The target was an FHA domain-containing protein from Clostridium perfringens, possibly a single domain of the full protein.

Its site combined charged strand residues, a lysine, an arginine and a glutamate, with loops carrying a phenylalanine and several small or polar residues. The binder was a 126-residue nanobody, numbered here sequentially, as is the target. Nothing was tested at the bench, so all structures and binding outcomes are a model's predictions.

Target sequence: MSREVRICELCGTVNEPNNSECCNINCGEDLAFVSITVIEDEEVPGNQEENNIKEDSLSNINCASNIDNQHLTENFIRKRTMVLASKSIRNKVDGKSIEIPFEGCILGRDGDVEVEYFQQFPFISNSHASFEYNCDELMIKDEGSTNGTKVNGEKLIPGKALAINEGDAIRLANIEFIVE

Starting nanobody: QVQLQESGGGLVQAGGSLRLSCAASGGTLSLDAVAWFRQAPGKAREFAAGINWEEGVIDYEDSVKGRFTISRDNAKNTMYLQMNSLKPEDTAVYYCAADTWIPAEQLRNEEFYDYWGKGTQVTVSS

Structure prediction before any mutation:
């Protein structure tokens, strides 16, 4: 299936067609002159523009316009230096803090981050829950865990993403974390 | 935050009956999993009875099966444990425990319960 979007020309983030500014908190580029693009399926090209935007945005700015690109580049750099830190979750019992990388991660006994820490928890699945940033929202999704995932006491439907905010309680099986 | 308060404990002769109550207050969360755990003097706390409404599971420890009945009054946010044909071996502190949801396989696992009462003493004399 296809849907209409606006793809930020600076960072490559896929935006809803009604956005006036890029929803990527690291970007905020004006979308007023970005044409509607039709993309396939439900996939969002988060990293499809990596070559154009992410790592090269400070050193290799894609110029669609002339001298004005210098001013856009400086504004983009200023916005990037004002970007808030990545979000973390903290285990209330042992105080362990787990930073959620901007590229997202899977947490579990065989996940992407803090694997040795999670291996002490026998009821947490190997791939228990995934975290992903969508614009400036942190999303959590249960990856088909054996013992479930909860947000603020509410059990997640496996495979369905839910936005979470600072102060929310996340429970992987019997282990609770607070979003910071 | 949710708080649980047990009541109905006390002294009873062997063969007698008691009904324990566990009232929930202080929160808006639906407590779908509820259980009674008990701790006899000098012993580890053990599961006695539990229920998970969403999955439709009711479970009893073998030693209380047929004598204890767990039930719930949703209108009053109260869980009950009806204990009949009591034996001296049933002497223990009884704890109410609850959680918003627990998989059926973990209903007996006290590590899955976030909310606990302070306990109520049950003493069965011979």
């Amino acid at each position: 299936m296809s849907r209409e979007v606006r793809i930020c020309e600076l960072c490559g983030t896929v935006n809803e067609p009604n956005n006036s500014e890029c929803c990527n908190i690291n970007c905020g580029e004006d979308l007023a002159f970005v044409s509607i693009t039709v993309i396939e399926d439900e996939e969002v090209p988060g990293n499809q523009e990596e070559n154009n935007i992410k790592e090269d945005s400070l050193s290799n700015i894609n110029c669609a316009s002339n001298i004005d690109n210098q001013h856009l580049t400086e504004n983009f750099i200023r916005k990037r230096t004002m970007v808030l830190a990545s979000k973390s979750i903290r285990n209330k019992v042992d105080g362990k803090s787990i930073e959620i990388p901007f590229e997202g991660c899977i947490l579990g006994r065989d996940g992407d981050v803090e694997v040795e820490y999670f291996q002490q928890f026998p009821f947490i699945s190997n791939s228990h829950a995934s975290f992903e940033y969508n614009c400036d929202e942190l999303m959590i999704k249960d990856e088909g865990s054996t013992n479930g995932t909860k947000v603020n006491g509410e059990k997640l439907i496996p495979g369905k993403a839910l936005a979470i905010n600072e102060g929310d309680a996340i429970r992987l099986a019997n282990i609770e974390f607070i979003v910071e | 935050q949710v708080q649980l308060q047990e009541s109905g404990g006390g002294l009873v002769q062997a063969g007698g009956s008691l009904r324990l109550s566990c009232a929930a207050s202080g929160g808006t969360l639906s407590l779908d999993a509820v259980a009674w755990f008990r701790q006899a003097p000098g012993k580890a706390r053990e599961f006695a009875a539990g229920i998970n409404w969403e999955e439709g599971v009711i479970d009893y420890e073998d030693s209380v099966k047929g004598r204890f009945t767990i039930s719930r009054d949703n209108a009053k946010n109260t869980m009950y444990l009806q204990m009949n044909s009591l034996k001296p071996e049933d002497t223990a502190v009884y704890y109410c425990a609850a959680d918003t949801w627990i998989p059926a396989e973990q209903l007996r696992n006290e590590e899955f319960y976030d909310y606990w009462g302070k306990g109520t003493q049950v003493t069965v004399s011979s």

The starting design met the target through its CDR3 loop. Each round mutated the working design, the best so far, and was compared with it.

Round 1 made D114F in CDR3. The binder's aspartate had formed a salt bridge with target R171 while lying near the like-charged E176. Predicted affinity was higher, and the mutation was kept. The new ring packed on both target residues, although binder F112 lost a backbone hydrogen bond to R171. Removing the repulsion and covering two long side chains probably outweighed the lost polar bonds.

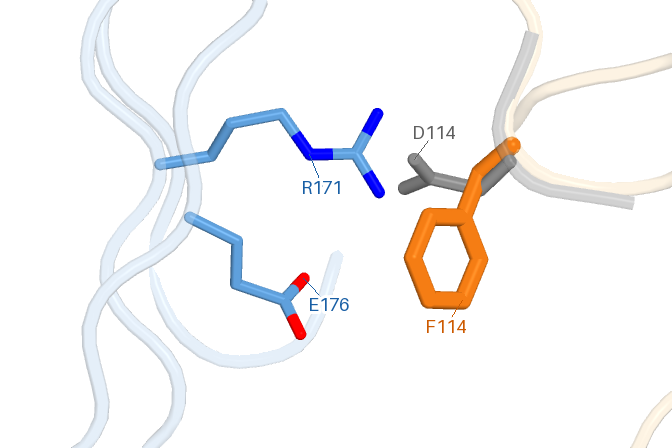
D114F is shown beside target R171 and E176, with the old side chain gray, the new one orange and target residues blue. These views use one predicted model apiece and draw its polar contacts as dashes; the description keeps to bonds found in a majority of the models.

Round 2 tried D32E+E111T. Binder D32, in CDR1, had no steady target contact, while E111, in CDR3, hydrogen-bonded to target N174. The pair outperformed the working design in silico and was carried forward. T111 kept the hydrogen bond and also packed against N174, whereas E32 made no lasting contact. Elsewhere, binder L29 settled onto target G153 and E154, T100 lost its hydrogen bond to K150 and its packing on G153, and W101 left G148. A compact polar residue may suit N174, but neither mutation was tested alone.

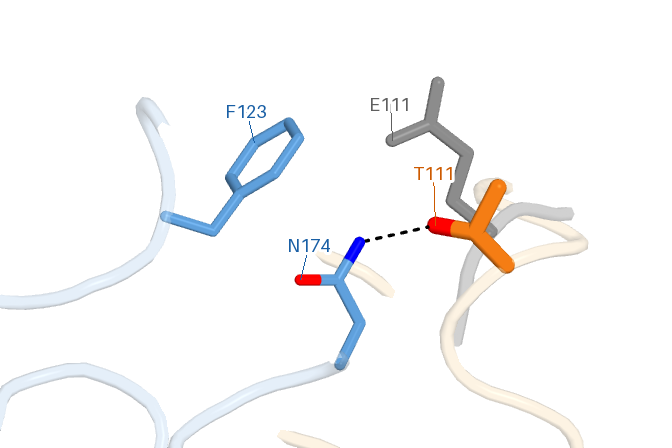
E111T is shown with target F123 and N174.

Round 3 introduced T111I, replacing the threonine that both bonded to and packed on target N174. The variant scored below the working design and was dropped. Isoleucine packed on N174 and target F123 but had no hydroxyl to offer. The hydrogen bond, which both glutamate and threonine had supplied, seemed worth more than the extra nonpolar contact.

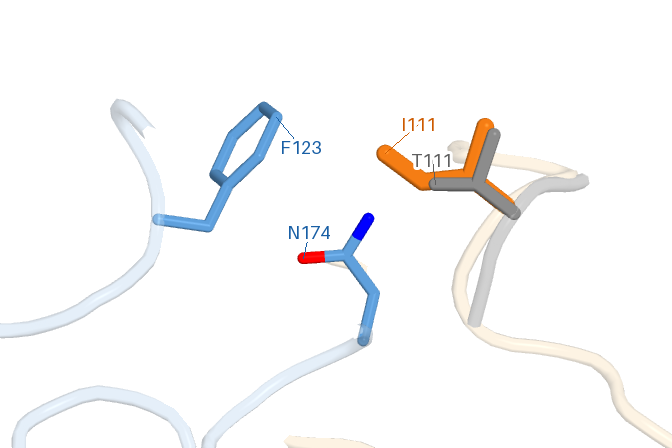
T111I is shown with target F123 and N174.

Round 4 combined L29Y+D99Y+F114L. In CDR1, L29 had rested on target G153 and E154. In CDR3, D99 had formed salt bridges with K150 and R171, and F114 lay against R171, N174 and E176. By the model, this variant was far less likely to bind, and it was discarded. It could not be placed reliably on the target. Losing the acid between two positive charges was a plausible cause, though the other mutations may have contributed.

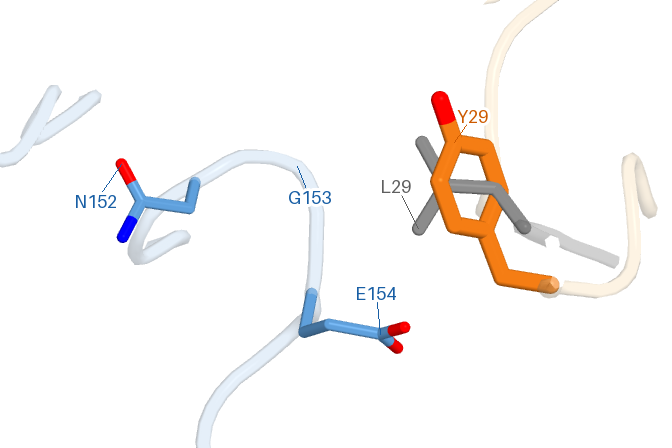
L29Y is shown near target N152, G153 and E154, with the variant laid onto the earlier design's pose.

Round 5 tested L29P at the same leucine, which touched target G153 and E154. Predicted affinity was about the same, so the leucine stayed. Proline made no steady contact, but binder T100 regained its hydrogen bond to K150 and its packing on G153, and W101 returned to G148. The two sets of contacts appeared roughly interchangeable.

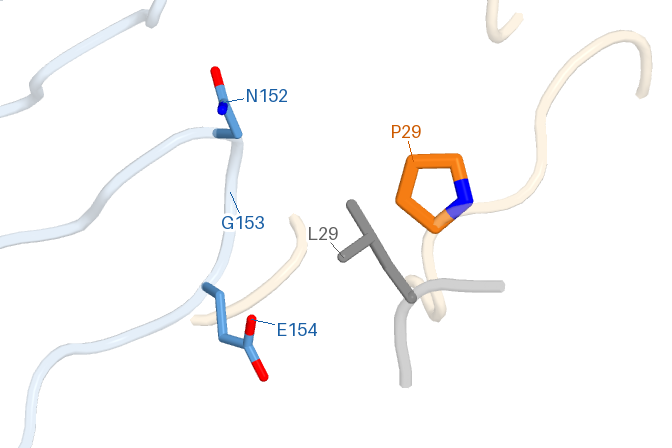
L29P is shown near target N152, G153 and E154.

Round 6 paired T111S+F112H in CDR3. T111 had engaged target N174, and F112 had nestled among F123, N147, A173 and N174. The variant underperformed badly in silico and was set aside. No dependable binding pose emerged. Serine retains a hydroxyl, so suspicion fell more on the smaller, more polar histidine ring, although the two effects could not be separated.

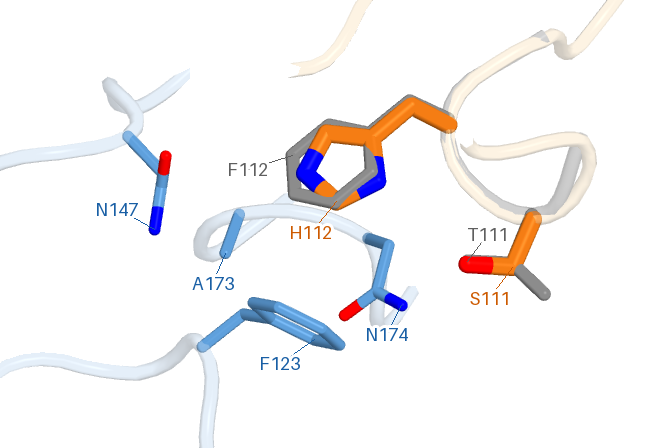
F112H and T111S are overlaid on the earlier design's pose, with target F123, N147, A173 and N174.

Round 7 made D99G+F112T+F114H, altering the binder's salt bridges to target K150 and R171, the ring beside F123, and the ring over R171 and E176. It scored far below the working design and was not kept. Its position on the target was uncertain. Removing a charge and two hydrophobic rings together probably left too little to hold CDR3 in place.

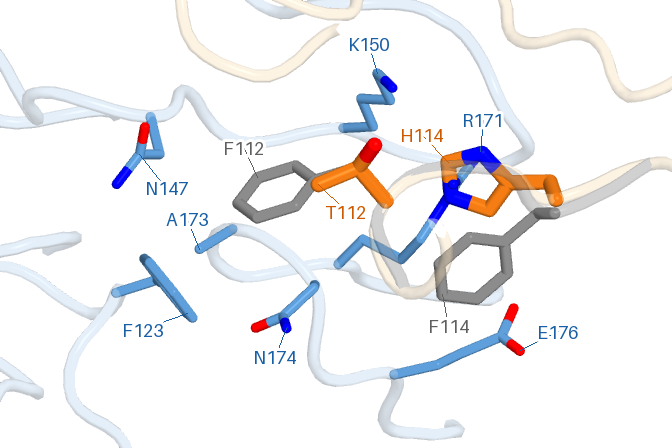
F112T and F114H are overlaid on the earlier pose, with target F123, N147, K150, R171, A173, N174 and E176.

Round 8 brought in L29I+F112V+Y115H. L29 had touched target G153 and E154, F112 had occupied its niche by F123, and Y115, in CDR3, had only grazed G153 and R171. Predicted affinity was much lower, and the working design stood. The model found no convincing pose. Since position 29 had tolerated proline and Y115 was peripheral, the small valine was the likeliest cause, though it was not isolated.

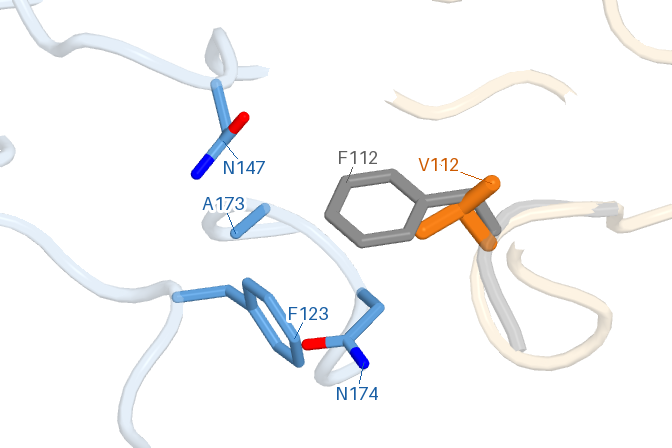
F112V is overlaid on the earlier pose, with target F123, N147, A173 and N174.

Round 9 made F112L alone, changing the ring that packed on target F123, N147, A173 and N174. The model judged the variant much less likely to bind, and it was rejected. Its pose was unreliable. Leucine is hydrophobic too, so the niche apparently needed more than that, perhaps a broad, flat face against F123 and the asparagine amides.

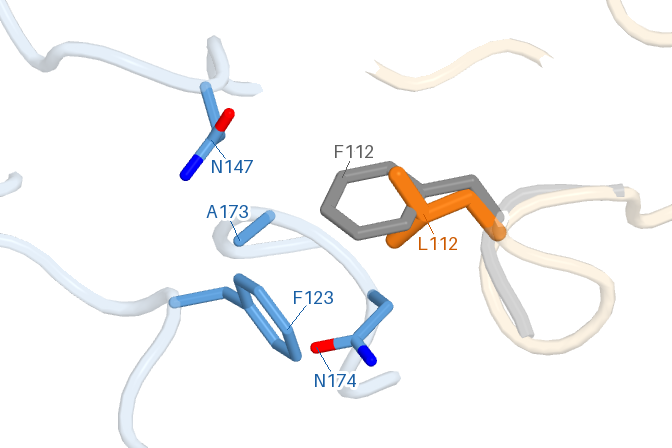
F112L is overlaid on the earlier pose, with target F123, N147, A173 and N174.

Round 10 tried F112Y, adding a hydroxyl to the same ring among the same four target residues. This variant fell far below the working design in predicted affinity, and phenylalanine stayed. Again the complex was not modelled with confidence. The hydroxyl may have lacked room or a bonding partner. Together with the leucine result, this suggested a niche selective for both shape and polarity.

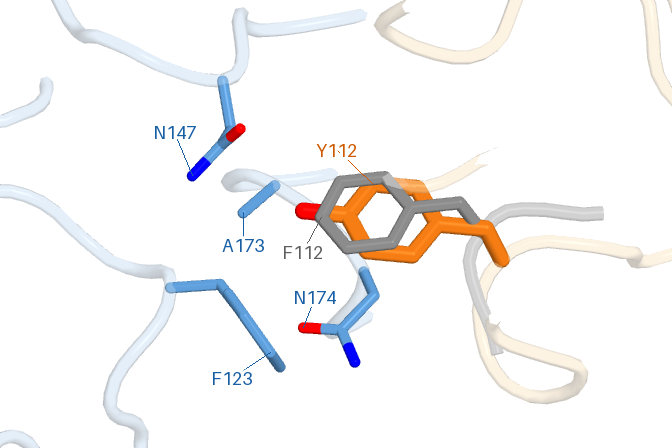
F112Y is shown with target F123, N147, A173 and N174.

Round 11 tested D99N, at the binder aspartate that bridged target K150 and R171. The variant underperformed by a wide margin in silico and was dropped. No trustworthy pose was found. Asparagine has nearly the same size and shape as aspartate but is neutral, which pointed to the negative charge as the needed feature. The tyrosine and glycine tried earlier had also lacked it.

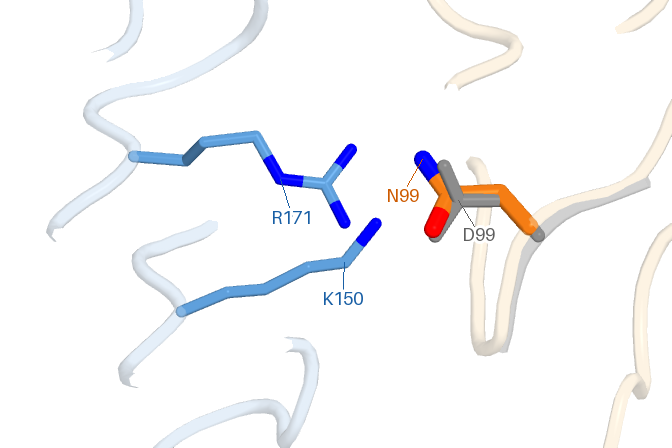
D99N is overlaid on the earlier pose, with target K150 and R171.

Round 12 combined L29R+F112L+Y115D. The old residues had supplied the contact with target G153 and E154, the ring beside F123, and a light touch on G153 and R171, respectively. The combination scored far below the working design and was abandoned. Its placement was uncertain. F112L alone had done the same, so little could be learned about the two new charges except that they did not rescue it.

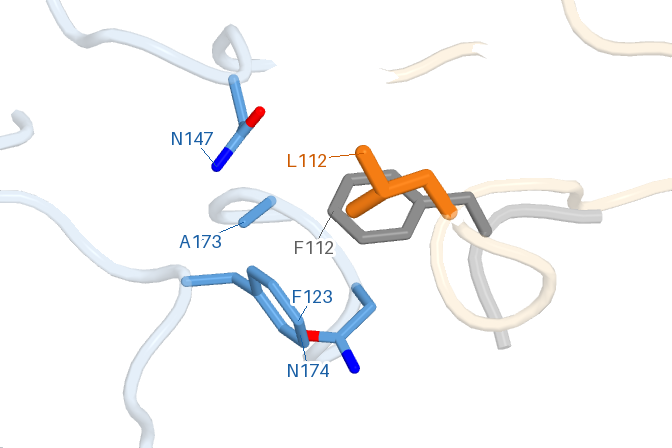
F112L is shown with target F123, N147, A173 and N174.

Round 13 paired D99V+F112Y, changing the binder's partner for target K150 and R171 along with its ring against F123, N147, A173 and N174. Binding was far less likely, by the model, and neither mutation was retained. The variant had no well-defined pose. This fitted the single mutations, since valine removed the charge and tyrosine had already been poorly tolerated.

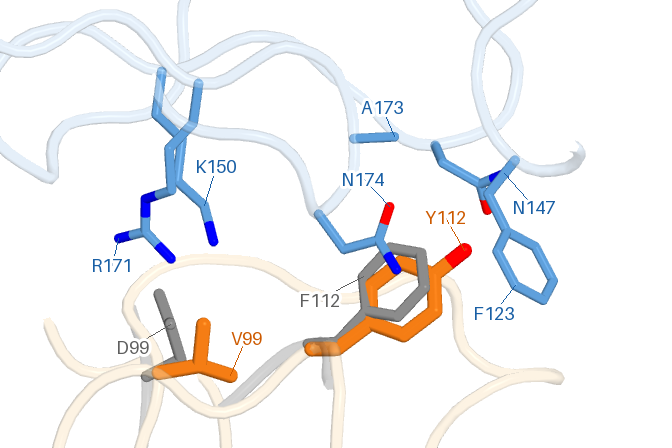
F112Y and D99V are overlaid on the earlier pose, with target F123, N147, K150, R171, A173 and N174.

Round 14 made V57T+P103A+E110R. Binder V57, in CDR2, and E110, in CDR3, had no steady target contact, while P103, also in CDR3, packed on target N147. Predicted affinity was higher, and this became the working design. A103 only brushed T146 and N147, and neither T57 nor R110 made lasting contact. The contacts did not explain the gain. Altered loop flexibility or overall charge might have mattered, but no single mutation could be credited.

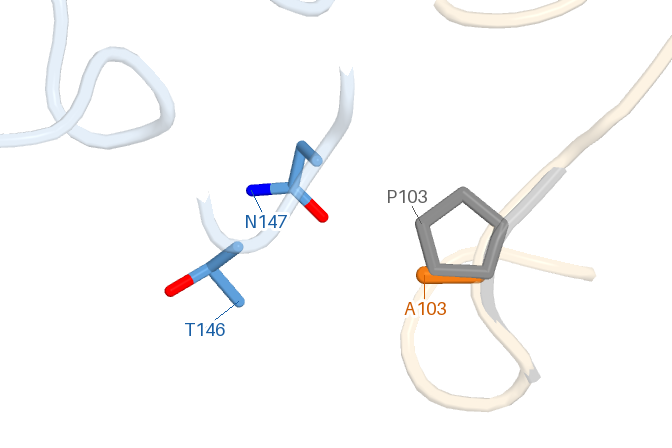
P103A is shown with target T146 and N147.

Round 15 tried N109L+F112V in CDR3. N109 had lightly touched target F123, and F112 had packed on F123, N147, A173 and N174. The variant scored far below the working design and was discarded. It yielded no reliable pose. Valine probably left the niche underfilled, and a nearby leucine did not compensate, though its own effect remained unknown.

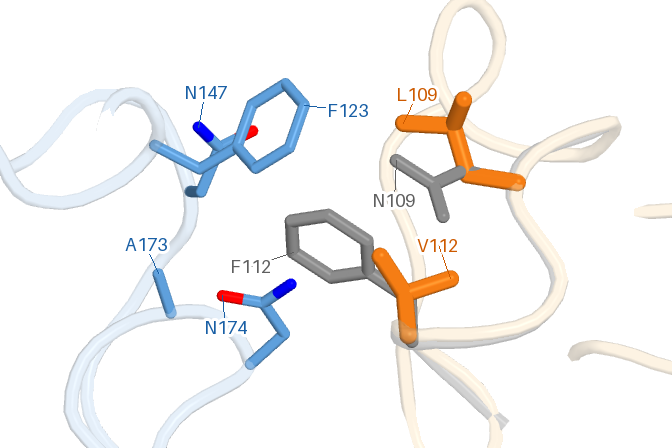
F112V and N109L are overlaid on the earlier pose, with target F123, N147, A173 and N174.

The best design overall came from round 14 and carried D32E+V57T+P103A+E110R+E111T+D114F. Its predicted affinity was far higher than that of the starting nanobody, and its interface was modelled with confidence.

Final nanobody: QVQLQESGGGLVQAGGSLRLSCAASGGTLSLEAVAWFRQAPGKAREFAAGINWEEGTIDYEDSVKGRFTISRDNAKNTMYLQMNSLKPEDTAVYYCAADTWIAAEQLRNRTFYFYWGKGTQVTVSS

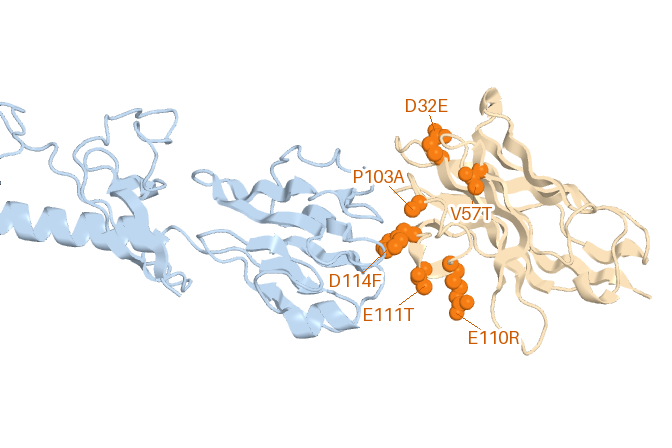
The whole final complex is shown with the target pale blue, the binder pale orange and the side chains that differ from the start as orange spheres.

The predictions favored a binder built around two CDR3 anchors: a negative charge at position 99 for target K150 and R171, and phenylalanine at 112 for the niche formed by F123, N147, A173 and N174. Beside these, they favored a hydrogen-bonding side chain such as threonine at 111 for target N174, and phenylalanine over aspartate at 114, lying across R171 and E176.

Three other binder residues supported the interface but were never varied. T100 bonded to the backbone of target G153, W101 packed on N147 and K155 and bonded through its backbone to K150, and Q106 rested on F123. Binder L29 covered G153 and E154 but appeared replaceable.

What the model disfavored was neutralizing position 99, giving up the hydrogen bond at 111, placing an acid at 114 next to target E176, and replacing the phenylalanine at 112, even with residues as similar as leucine or tyrosine.